# A helical minibinder against a Vibrio lysozyme inhibitor domain

The target is a C-type lysozyme inhibitor domain-containing protein from Vibrio.

Target sequence: MKKIITTVFLSILVGPLGCTSTTSPYKSVFLCESGEQFEANLGHETAELRFGSHIYSIPRVPSASGMKYISDDRSYRLFVKREEALLMVHDRSYRACKLQH

Starting binder, 78 residues: SSLLRLIRRTVAELFNRFFKDEGDNEEVYARILRRVTAAVLAQQQQQQEQEAGAVLNQIYELFFDAYDEVILERRRSQ

Predicted starting complex, target first:
């Protein structure tokens, strides 16, 4: 009996290149009660916020407690205390936003 | 009325979630509620009241401003 040896050694080297997860540049992720998420860097002088496809830089303002950020035209407002936030974007509010671990 | 109940419920929720642990501040809470209620009612008299989401957003904005103002006033009187 003759063995038929079909050698298929066409190894197309598809490397793992481009198979890396990009690390988010944002330190914090918040998940709001209605299912929206935003990412933020909560700085001493500004918050850098990503919400949806938009990026916002929101100045910090004085507050009696917690961290408060209000844009110059007041259309973007963020309040953060402990692990909870409230985000207001124009005429919409996103409540009970919890810091994700 | 339903508007007044919404204001009371929302102010109570926000105070409990964010500021309850700042000490026993029944006076601070009452002053915040009074300020927010007065401001919402004044603004509603000038505009139509057809969007409940817009009212809720208004209460949120007024609440945090009122908290800071009341605390600042209280600190000045000490």
């Amino acid at each position: 009996m003759k063995k038929i040896i079909t050698t298929v050694f066409l190894s197309i080297l598809v490397g793992p290149l481009g198979c890396t997860s990009t690390t988010s540049p944002y330190k914090s992720v918040f998940l709001c009660e209605s299912g929206e998420q935003f990412e933020a860097n909560l700085g001493h002088e500004t918050a850098e916020l990503r919400f949806g496809s938009h990026i916002y830089s929101i100045p910090r303002v004085p507050s009696a407690s917690g961290m408060k950020y209000i844009s110059d035209d007041r259309s973007y407002r963020l309040f953060v205390k402990r692990e909870e936030a409230l985000l207001m974007v124009h005429d919409r509010s996103y409540r009970a936003c919890k810091l994700q671990h | 009325s339903s508007l007044l109940r919404l204001i009371r419920r929302t102010v109570a929720e926000l105070f409990n979630r964010f500021f309850k642990d700042e000490g026993d501040n029944e006076e601070v809470y009452a002053r915040i509620l009074r300020r927010v209620t007065a401001a919402v009612l004044a603004q509603q008299q000038q505009q139509q009241e057809q969007e409940a989401g817009a009212v809720l957003n208004q209460i949120y904005e007024l609440f945090f401003d009122a908290y800071d103002e009341v605390i600042l006033e209280r600190r000045r009187s000490q």

The site is a face of β-strands carrying target Phe79, Leu86 and Met88, bordered by charged residues and a loop around target Ala64. The binder meets it with helix 1, the following loop and helix 3. All structures and binding effects here, however plausible, are computed rather than measured.

Each round makes substitutions in the current lead, the best binder so far, which is initially the starting design.

## The binder's loop and the polar rim

Round 1 makes Glu22→Arg and Arg75→Phe. Glu22 hydrogen-bonds to target Ser65 and forms a salt bridge with target Lys81, while Arg75 grazes target Ala64. Carrying both, the binder is predicted to be weaker than the current lead. No reliable pose emerges, but arginine beside Lys81 plausibly turns attraction into repulsion.

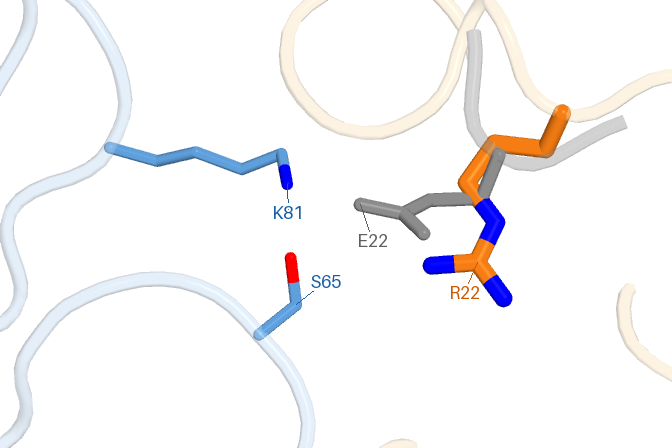
Glu22→Arg near target Ser65 and Lys81, with the old side chain gray, the new one orange and target residues blue. In every panel, a dashed line is a polar contact in that particular model; the text counts only contacts that most of the models share.

Round 2 combines Phe18→Ala, Glu22→Arg and Arg75→Leu. Phe18 rests against target Phe79, Glu84 and Ala85, and the others sit as before. This variant is a weaker binder in the prediction, with uncertain placement. Alanine may leave a gap where the ring lay, though the repeated charge reversal could also be responsible.

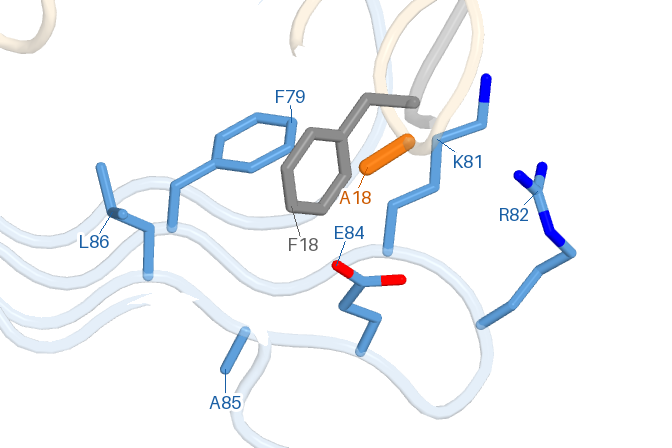
Phe18→Ala, overlaid on the earlier pose, near target Phe79, Glu84 and Ala85.

Round 3 makes Glu13→Ser and Glu61→Arg. Glu13 pairs with target Arg95, and Glu61 lies against target Arg77. With these substitutions, predicted affinity slips. The pose is unresolved, but both remove an acid facing an arginine, which probably worsens the charge match.

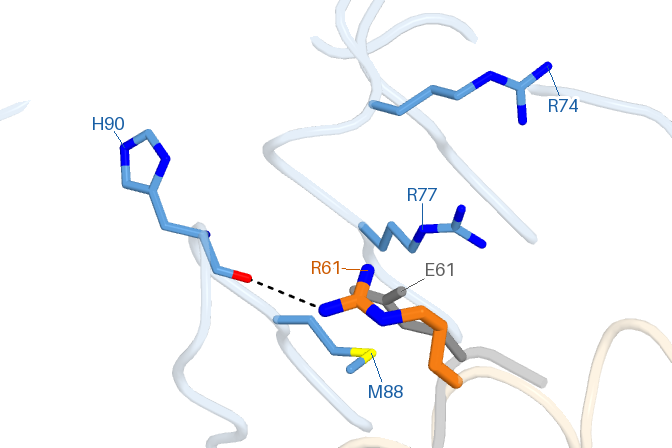
Glu61→Arg near target Arg74 and Arg77.

Round 4 tries Glu22→Trp and Arg75→Lys, again changing the partners of target Ser65, Lys81 and Ala64. Carrying them, the binder is expected to bind more weakly, and it cannot be placed reliably. Tryptophan reverses no charge, so losing the acid or adding bulk may matter, though every Glu22 variant also changes Arg75.

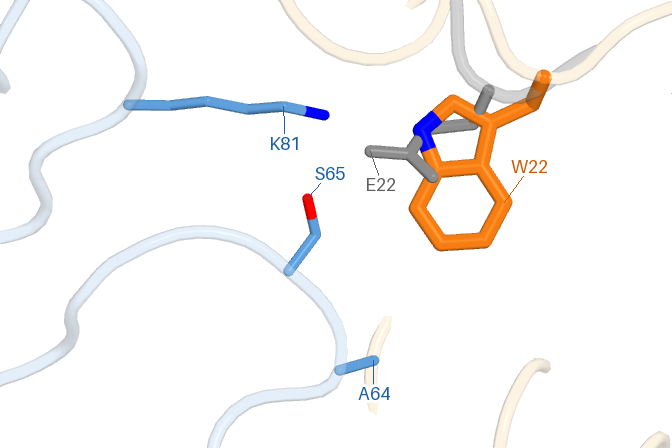
Glu22→Trp near target Ala64, Ser65 and Lys81.

## The edges of the strand face

Round 5 makes Phe18→His, Asn57→Met and Glu61→Arg. Asn57 touches target Asp91 and hydrogen-bonds to target Ser93; Phe18 and Glu61 meet target Phe79 and Arg77, respectively. The variant is modelled as weaker, without a dependable pose. A more polar ring and a reversed charge could each be costly, obscuring methionine's effect.

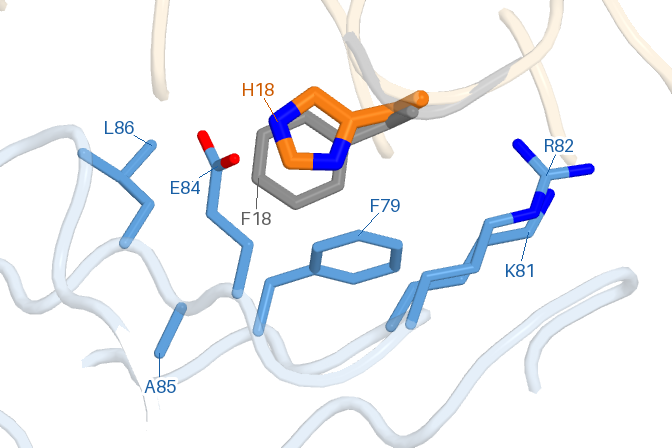
Phe18→His near target Phe79, Glu84 and Ala85.

Round 6 pairs Phe19→Gly with Asn57→Ile. Phe19 leans on target Phe79 and Lys81, and Asn57 on target Asp91 and Ser93. With this pair, predicted affinity climbs, and the variant becomes the current lead. Ile57 reaches target Met88 as well as Asp91 and Ser93, while Gly19 makes no lasting contact. Binder Phe18 gains target Leu86, and binder Tyr67 hydrogen-bonds to target Ser65 and Lys81 as Glu22 loses its polar links to them. Better nonpolar packing may explain the gain, but neither substitution is isolated.

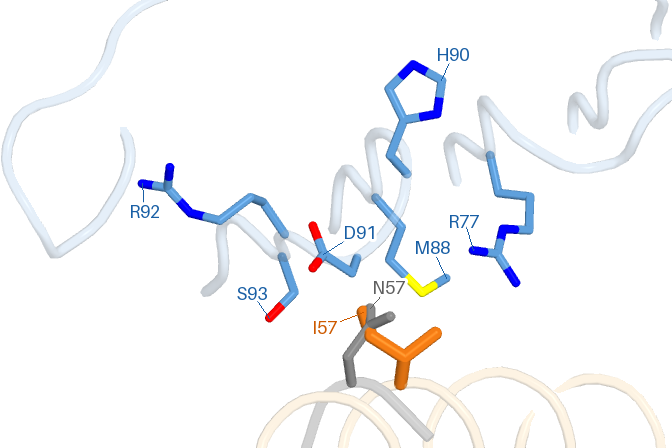
Asn57→Ile near target Met88, Asp91 and Ser93.

Round 7 makes Glu13→Phe, Arg17→Lys and Asp68→Gln. The old residues form salt bridges with target Arg95, Glu84 and Lys68, respectively. Carrying all three, the binder is predicted to be far weaker. No clear pose results. Lysine keeps its predecessor's charge, so the lost acids seem the likelier cause.

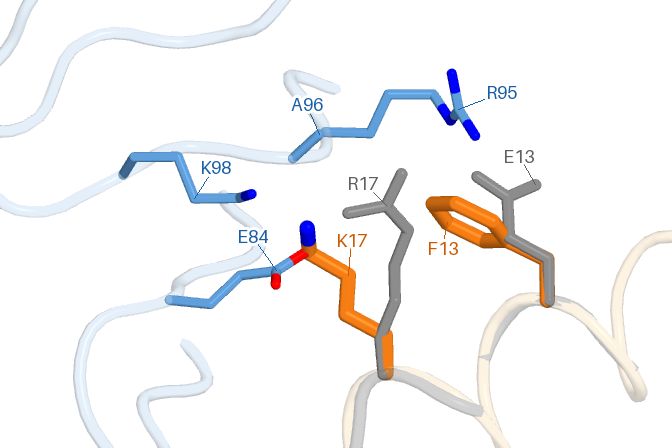
Arg17→Lys and Glu13→Phe, overlaid on the earlier pose, near target Glu84 and Arg95.

## The middle of the strand face

Round 8 makes Tyr60→Leu, Phe64→Glu and Asp68→Leu. Tyr60 covers target Leu86, Met88 and Ser93, Phe64 meets target Phe79, and Asp68 holds target Lys68 and the Ala64 backbone. This variant is computed to be far weaker and has no settled pose. It probably mismatches the surface, putting charge against a nonpolar patch and hydrocarbon against polar partners.

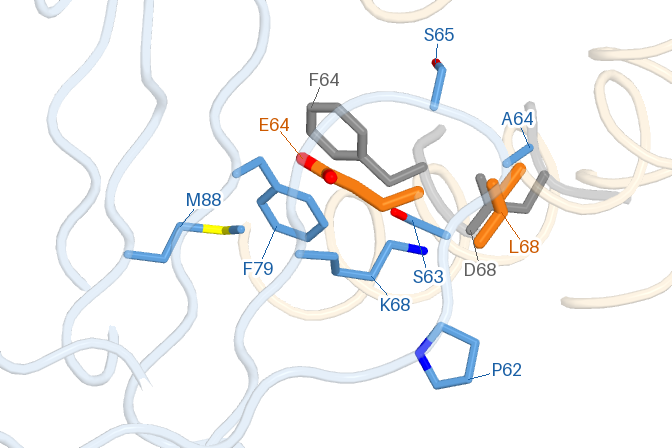
Asp68→Leu and Phe64→Glu, overlaid on the earlier pose, near target Ala64, Lys68 and Phe79.

Round 9 makes Phe18→Asn and Phe64→Val. Phe18 now lies against target Lys81, Glu84, Ala85 and Leu86, and Phe64 against target Phe79. Here predicted affinity falls steeply. Placement is uncertain, but the smaller side chains presumably cannot cover what the rings did.

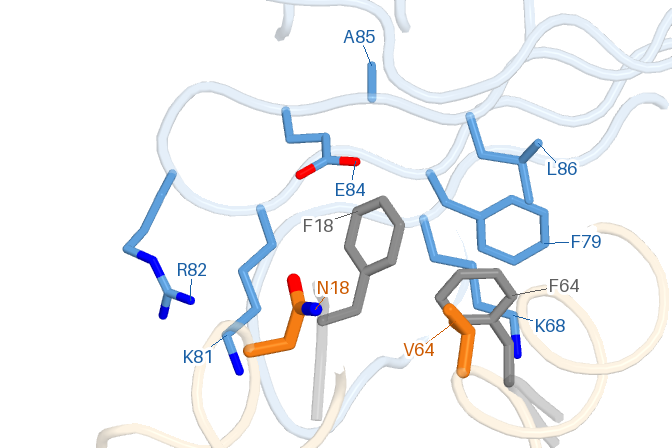
Phe18→Asn and Phe64→Val near target Phe79, Lys81 and Leu86.

Round 10 makes Tyr60→Gln and Phe64→Arg, replacing the rings over target Leu86, Met88 and Phe79. Carrying these, the binder is expected to be much weaker. No trustworthy pose appears. Flexible polar side chains are costly to bury and probably suit this patch poorly.

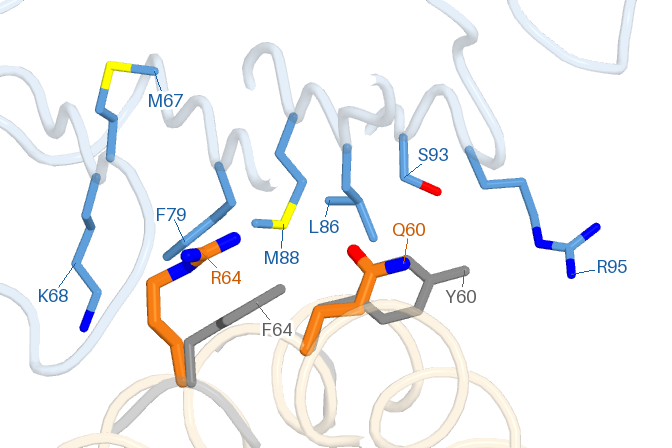
Tyr60→Gln and Phe64→Arg, overlaid on the earlier pose, near target Phe79, Leu86 and Met88.

Round 11 tries Phe64→Tyr and Arg75→Gln. Phe64 touches target Phe79, and Arg75 now hydrogen-bonds to the backbone of target Ala64. The variant is predicted to be weaker. Tyr64 contacts target Phe79 and Leu86, but Gln75 lets go and the pose shifts, breaking binder Glu13's salt bridge and Phe18's backbone hydrogen bond. Either the added hydroxyl or the lost arginine could drive the shift.

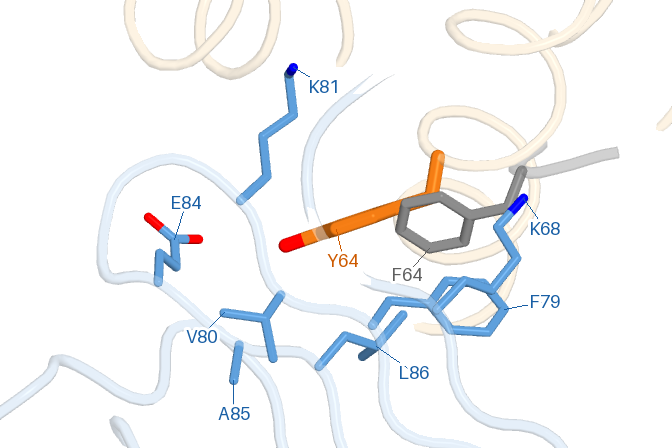
Phe64→Tyr near target Phe79 and Leu86.

## Along helices 1 and 3

Round 12 makes Arg17→Val and Ile57→Met. Arg17 pairs with target Glu84 but sits near the like charges of target Arg95 and Lys98; Ile57 touches target Met88, Asp91 and Ser93. With both made, modelled affinity climbs, giving a new current lead. Val17 still touches Glu84, and Met57 adds target Arg92. Relieved repulsion, longer reach or both may contribute.

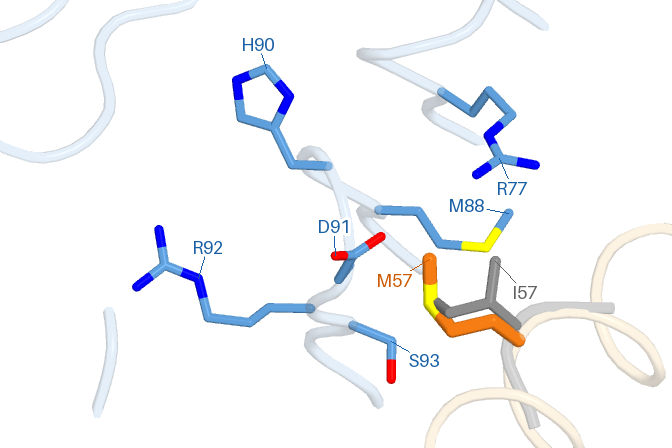
Ile57→Met near target Met88, Asp91, Arg92 and Ser93.

Round 13 makes Ala12→Arg and Leu56→Glu, at positions without stable target contact. Carrying them, the binder is predicted to be weaker. Neither new residue engages the target. Binder Tyr67 loses its hydrogen bond to target Ser65 while other contacts form, so the interface offers no clear explanation.

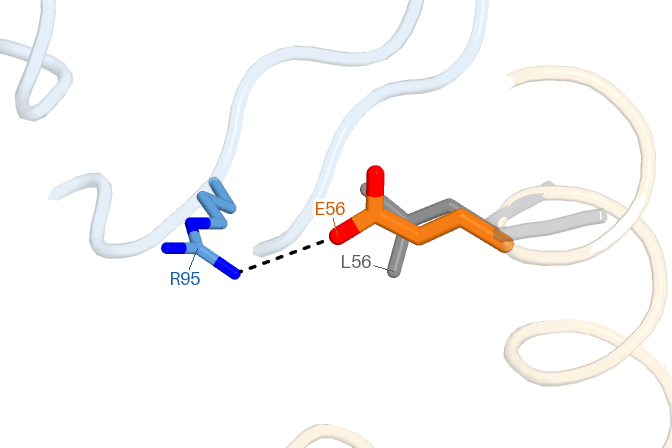
Leu56→Glu near target Arg95.

Round 14 makes Glu61→Tyr, Phe64→Tyr and Tyr67→Trp. Glu61 pairs with target Arg74 and Arg77, Phe64 meets target Phe79, and Tyr67 hydrogen-bonds to target Ser65. This variant is modelled as far weaker, with no reliable placement. Lost charge pairing and crowding by larger side chains are both plausible.

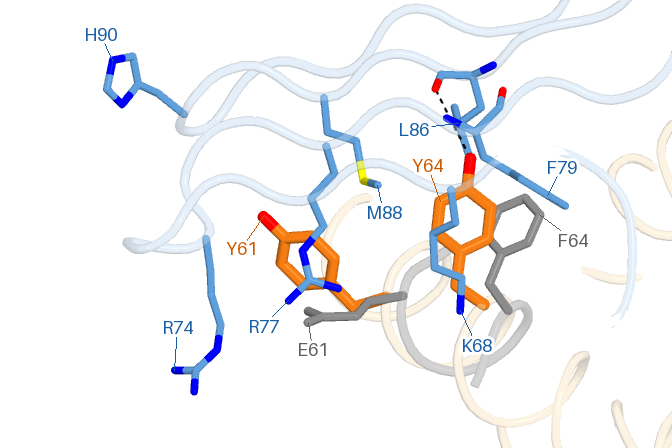
Phe64→Tyr and Glu61→Tyr near target Arg74, Arg77 and Phe79.

## Around target Met88 and Asp91

Round 15 makes Leu6→Arg and Met57→Ile. Leu6 has no regular target partner, while Met57 spans target Met88 and Asp91 through Ser93. With these changes, predicted affinity drops sharply. Ile57 loses target Arg92, and Arg6 stays off the interface. That hardly explains so large a fall; arginine may disturb the binder's own fold.

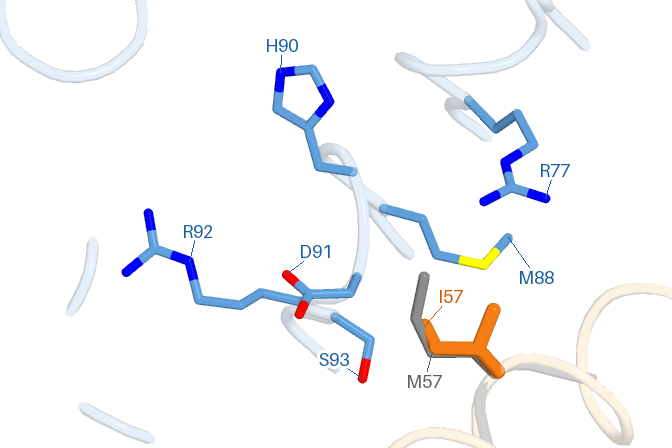
Met57→Ile near target Met88, Arg92 and Ser93.

Round 16 makes Val17→Lys, Met57→Leu and Phe64→Val, whose old partners include target Glu84, Met88 and Phe79, respectively. Carrying them, the binder is expected to be far weaker. Leu57 misses target Arg92 and Ser93, Val64 touches target Lys68 and Phe79, and binder Tyr60 leaves Met88. Thinner packing may be the cause, along with Lys17 returning positive charge to a basic neighborhood.

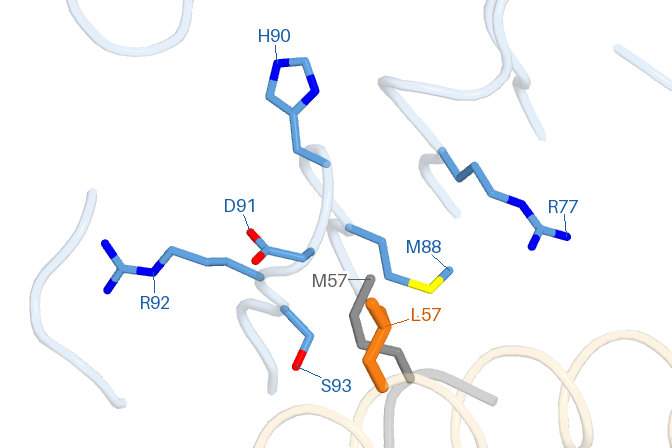
Met57→Leu near target Met88 and Asp91.

Round 17 makes Gln48→Pro, Ala54→Gln and Met57→Ile. Gln48, in a loop, and Ala54, in helix 3, lack steady contacts; Met57 sits as before. This variant is predicted to be stronger and becomes the current lead. Gln54 brushes target Asp91, Ile57 keeps target Met88, Asp91 and Ser93, and binder Glu61 settles against target Arg77. These contacts explain little, although Pro48 might stiffen its loop. Since Met57→Ile also appears in round 15, the accompanying substitutions probably decide the difference.

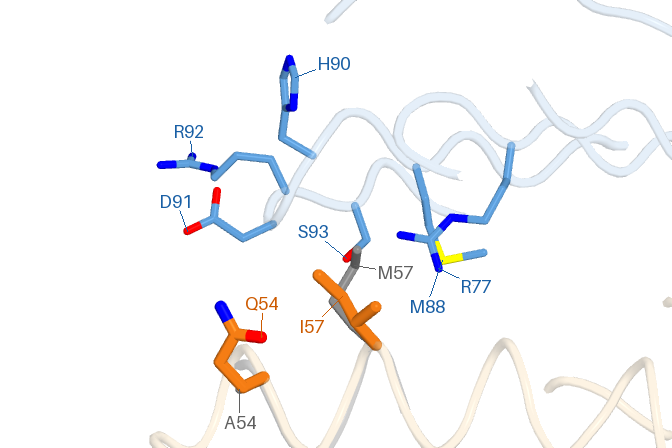
Met57→Ile and Ala54→Gln near target Met88, Asp91 and Ser93.

Round 18 makes Ile57→Glu, Phe64→Met and Asp65→His. Ile57 lies on target Met88, Phe64 on target Phe79 and Leu86, and Asp65 just reaches target Lys68. With these made, computed affinity falls heavily. Glu57 hydrogen-bonds to target Ser93 but leaves Met88, Met64 loses Leu86, and His65 remains marginal. The new hydrogen bonds probably cannot repay lost packing and an acid beside target Asp91.

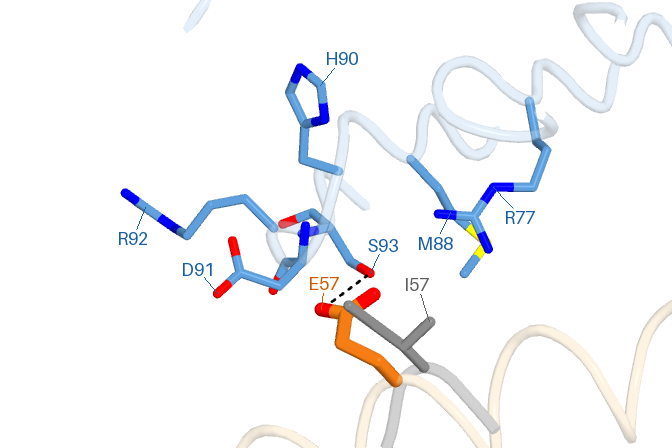
Ile57→Glu near target Met88, Asp91 and Ser93.

## The whole interface

The best design comes from round 17 and is predicted to bind far better than the start. It carries Arg17→Val, Phe19→Gly, Gln48→Pro, Ala54→Gln and Asn57→Ile.

Final sequence: SSLLRLIRRTVAELFNVFGKDEGDNEEVYARILRRVTAAVLAQQQQQPEQEAGQVLIQIYELFFDAYDEVILERRRSQ

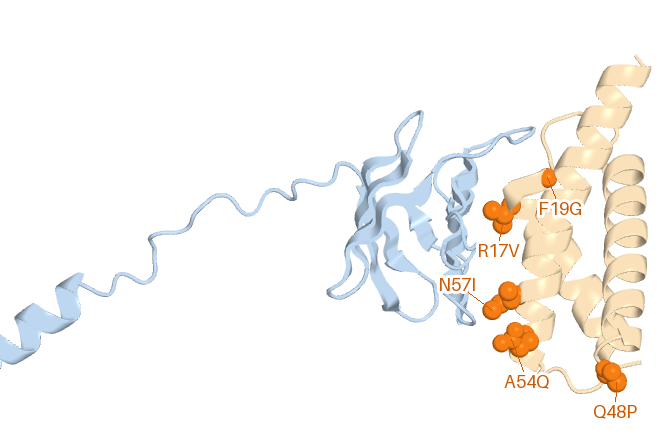
The final complex, with the target pale blue, the binder pale orange and side chains that differ from the start as orange spheres.

Because every round combines substitutions, preferences at single positions are inferences. The predictions favor an aromatic center, with binder Phe18, Tyr60 and Phe64 covering target Phe79, Leu86 and Met88. Beside it, they favor isoleucine or methionine at binder position 57 and an uncharged valine at 17, while the ring at 19 appears dispensable.

Around that center, they favor acids facing the target's basic rim: binder Glu13 with target Arg95, Asp21 with target Lys81 and Arg82, Glu61 with target Arg77, and Asp68 with target Lys68. Binder Tyr67, Ile71 and Arg75 hold the target's Ala64–Ser65 loop.

The predictions argue against shrinking the central rings or making them more polar, removing or reversing the rim's acids, and placing an acid at binder position 57. Adding charge at nonpolar positions outside the interface also appears risky.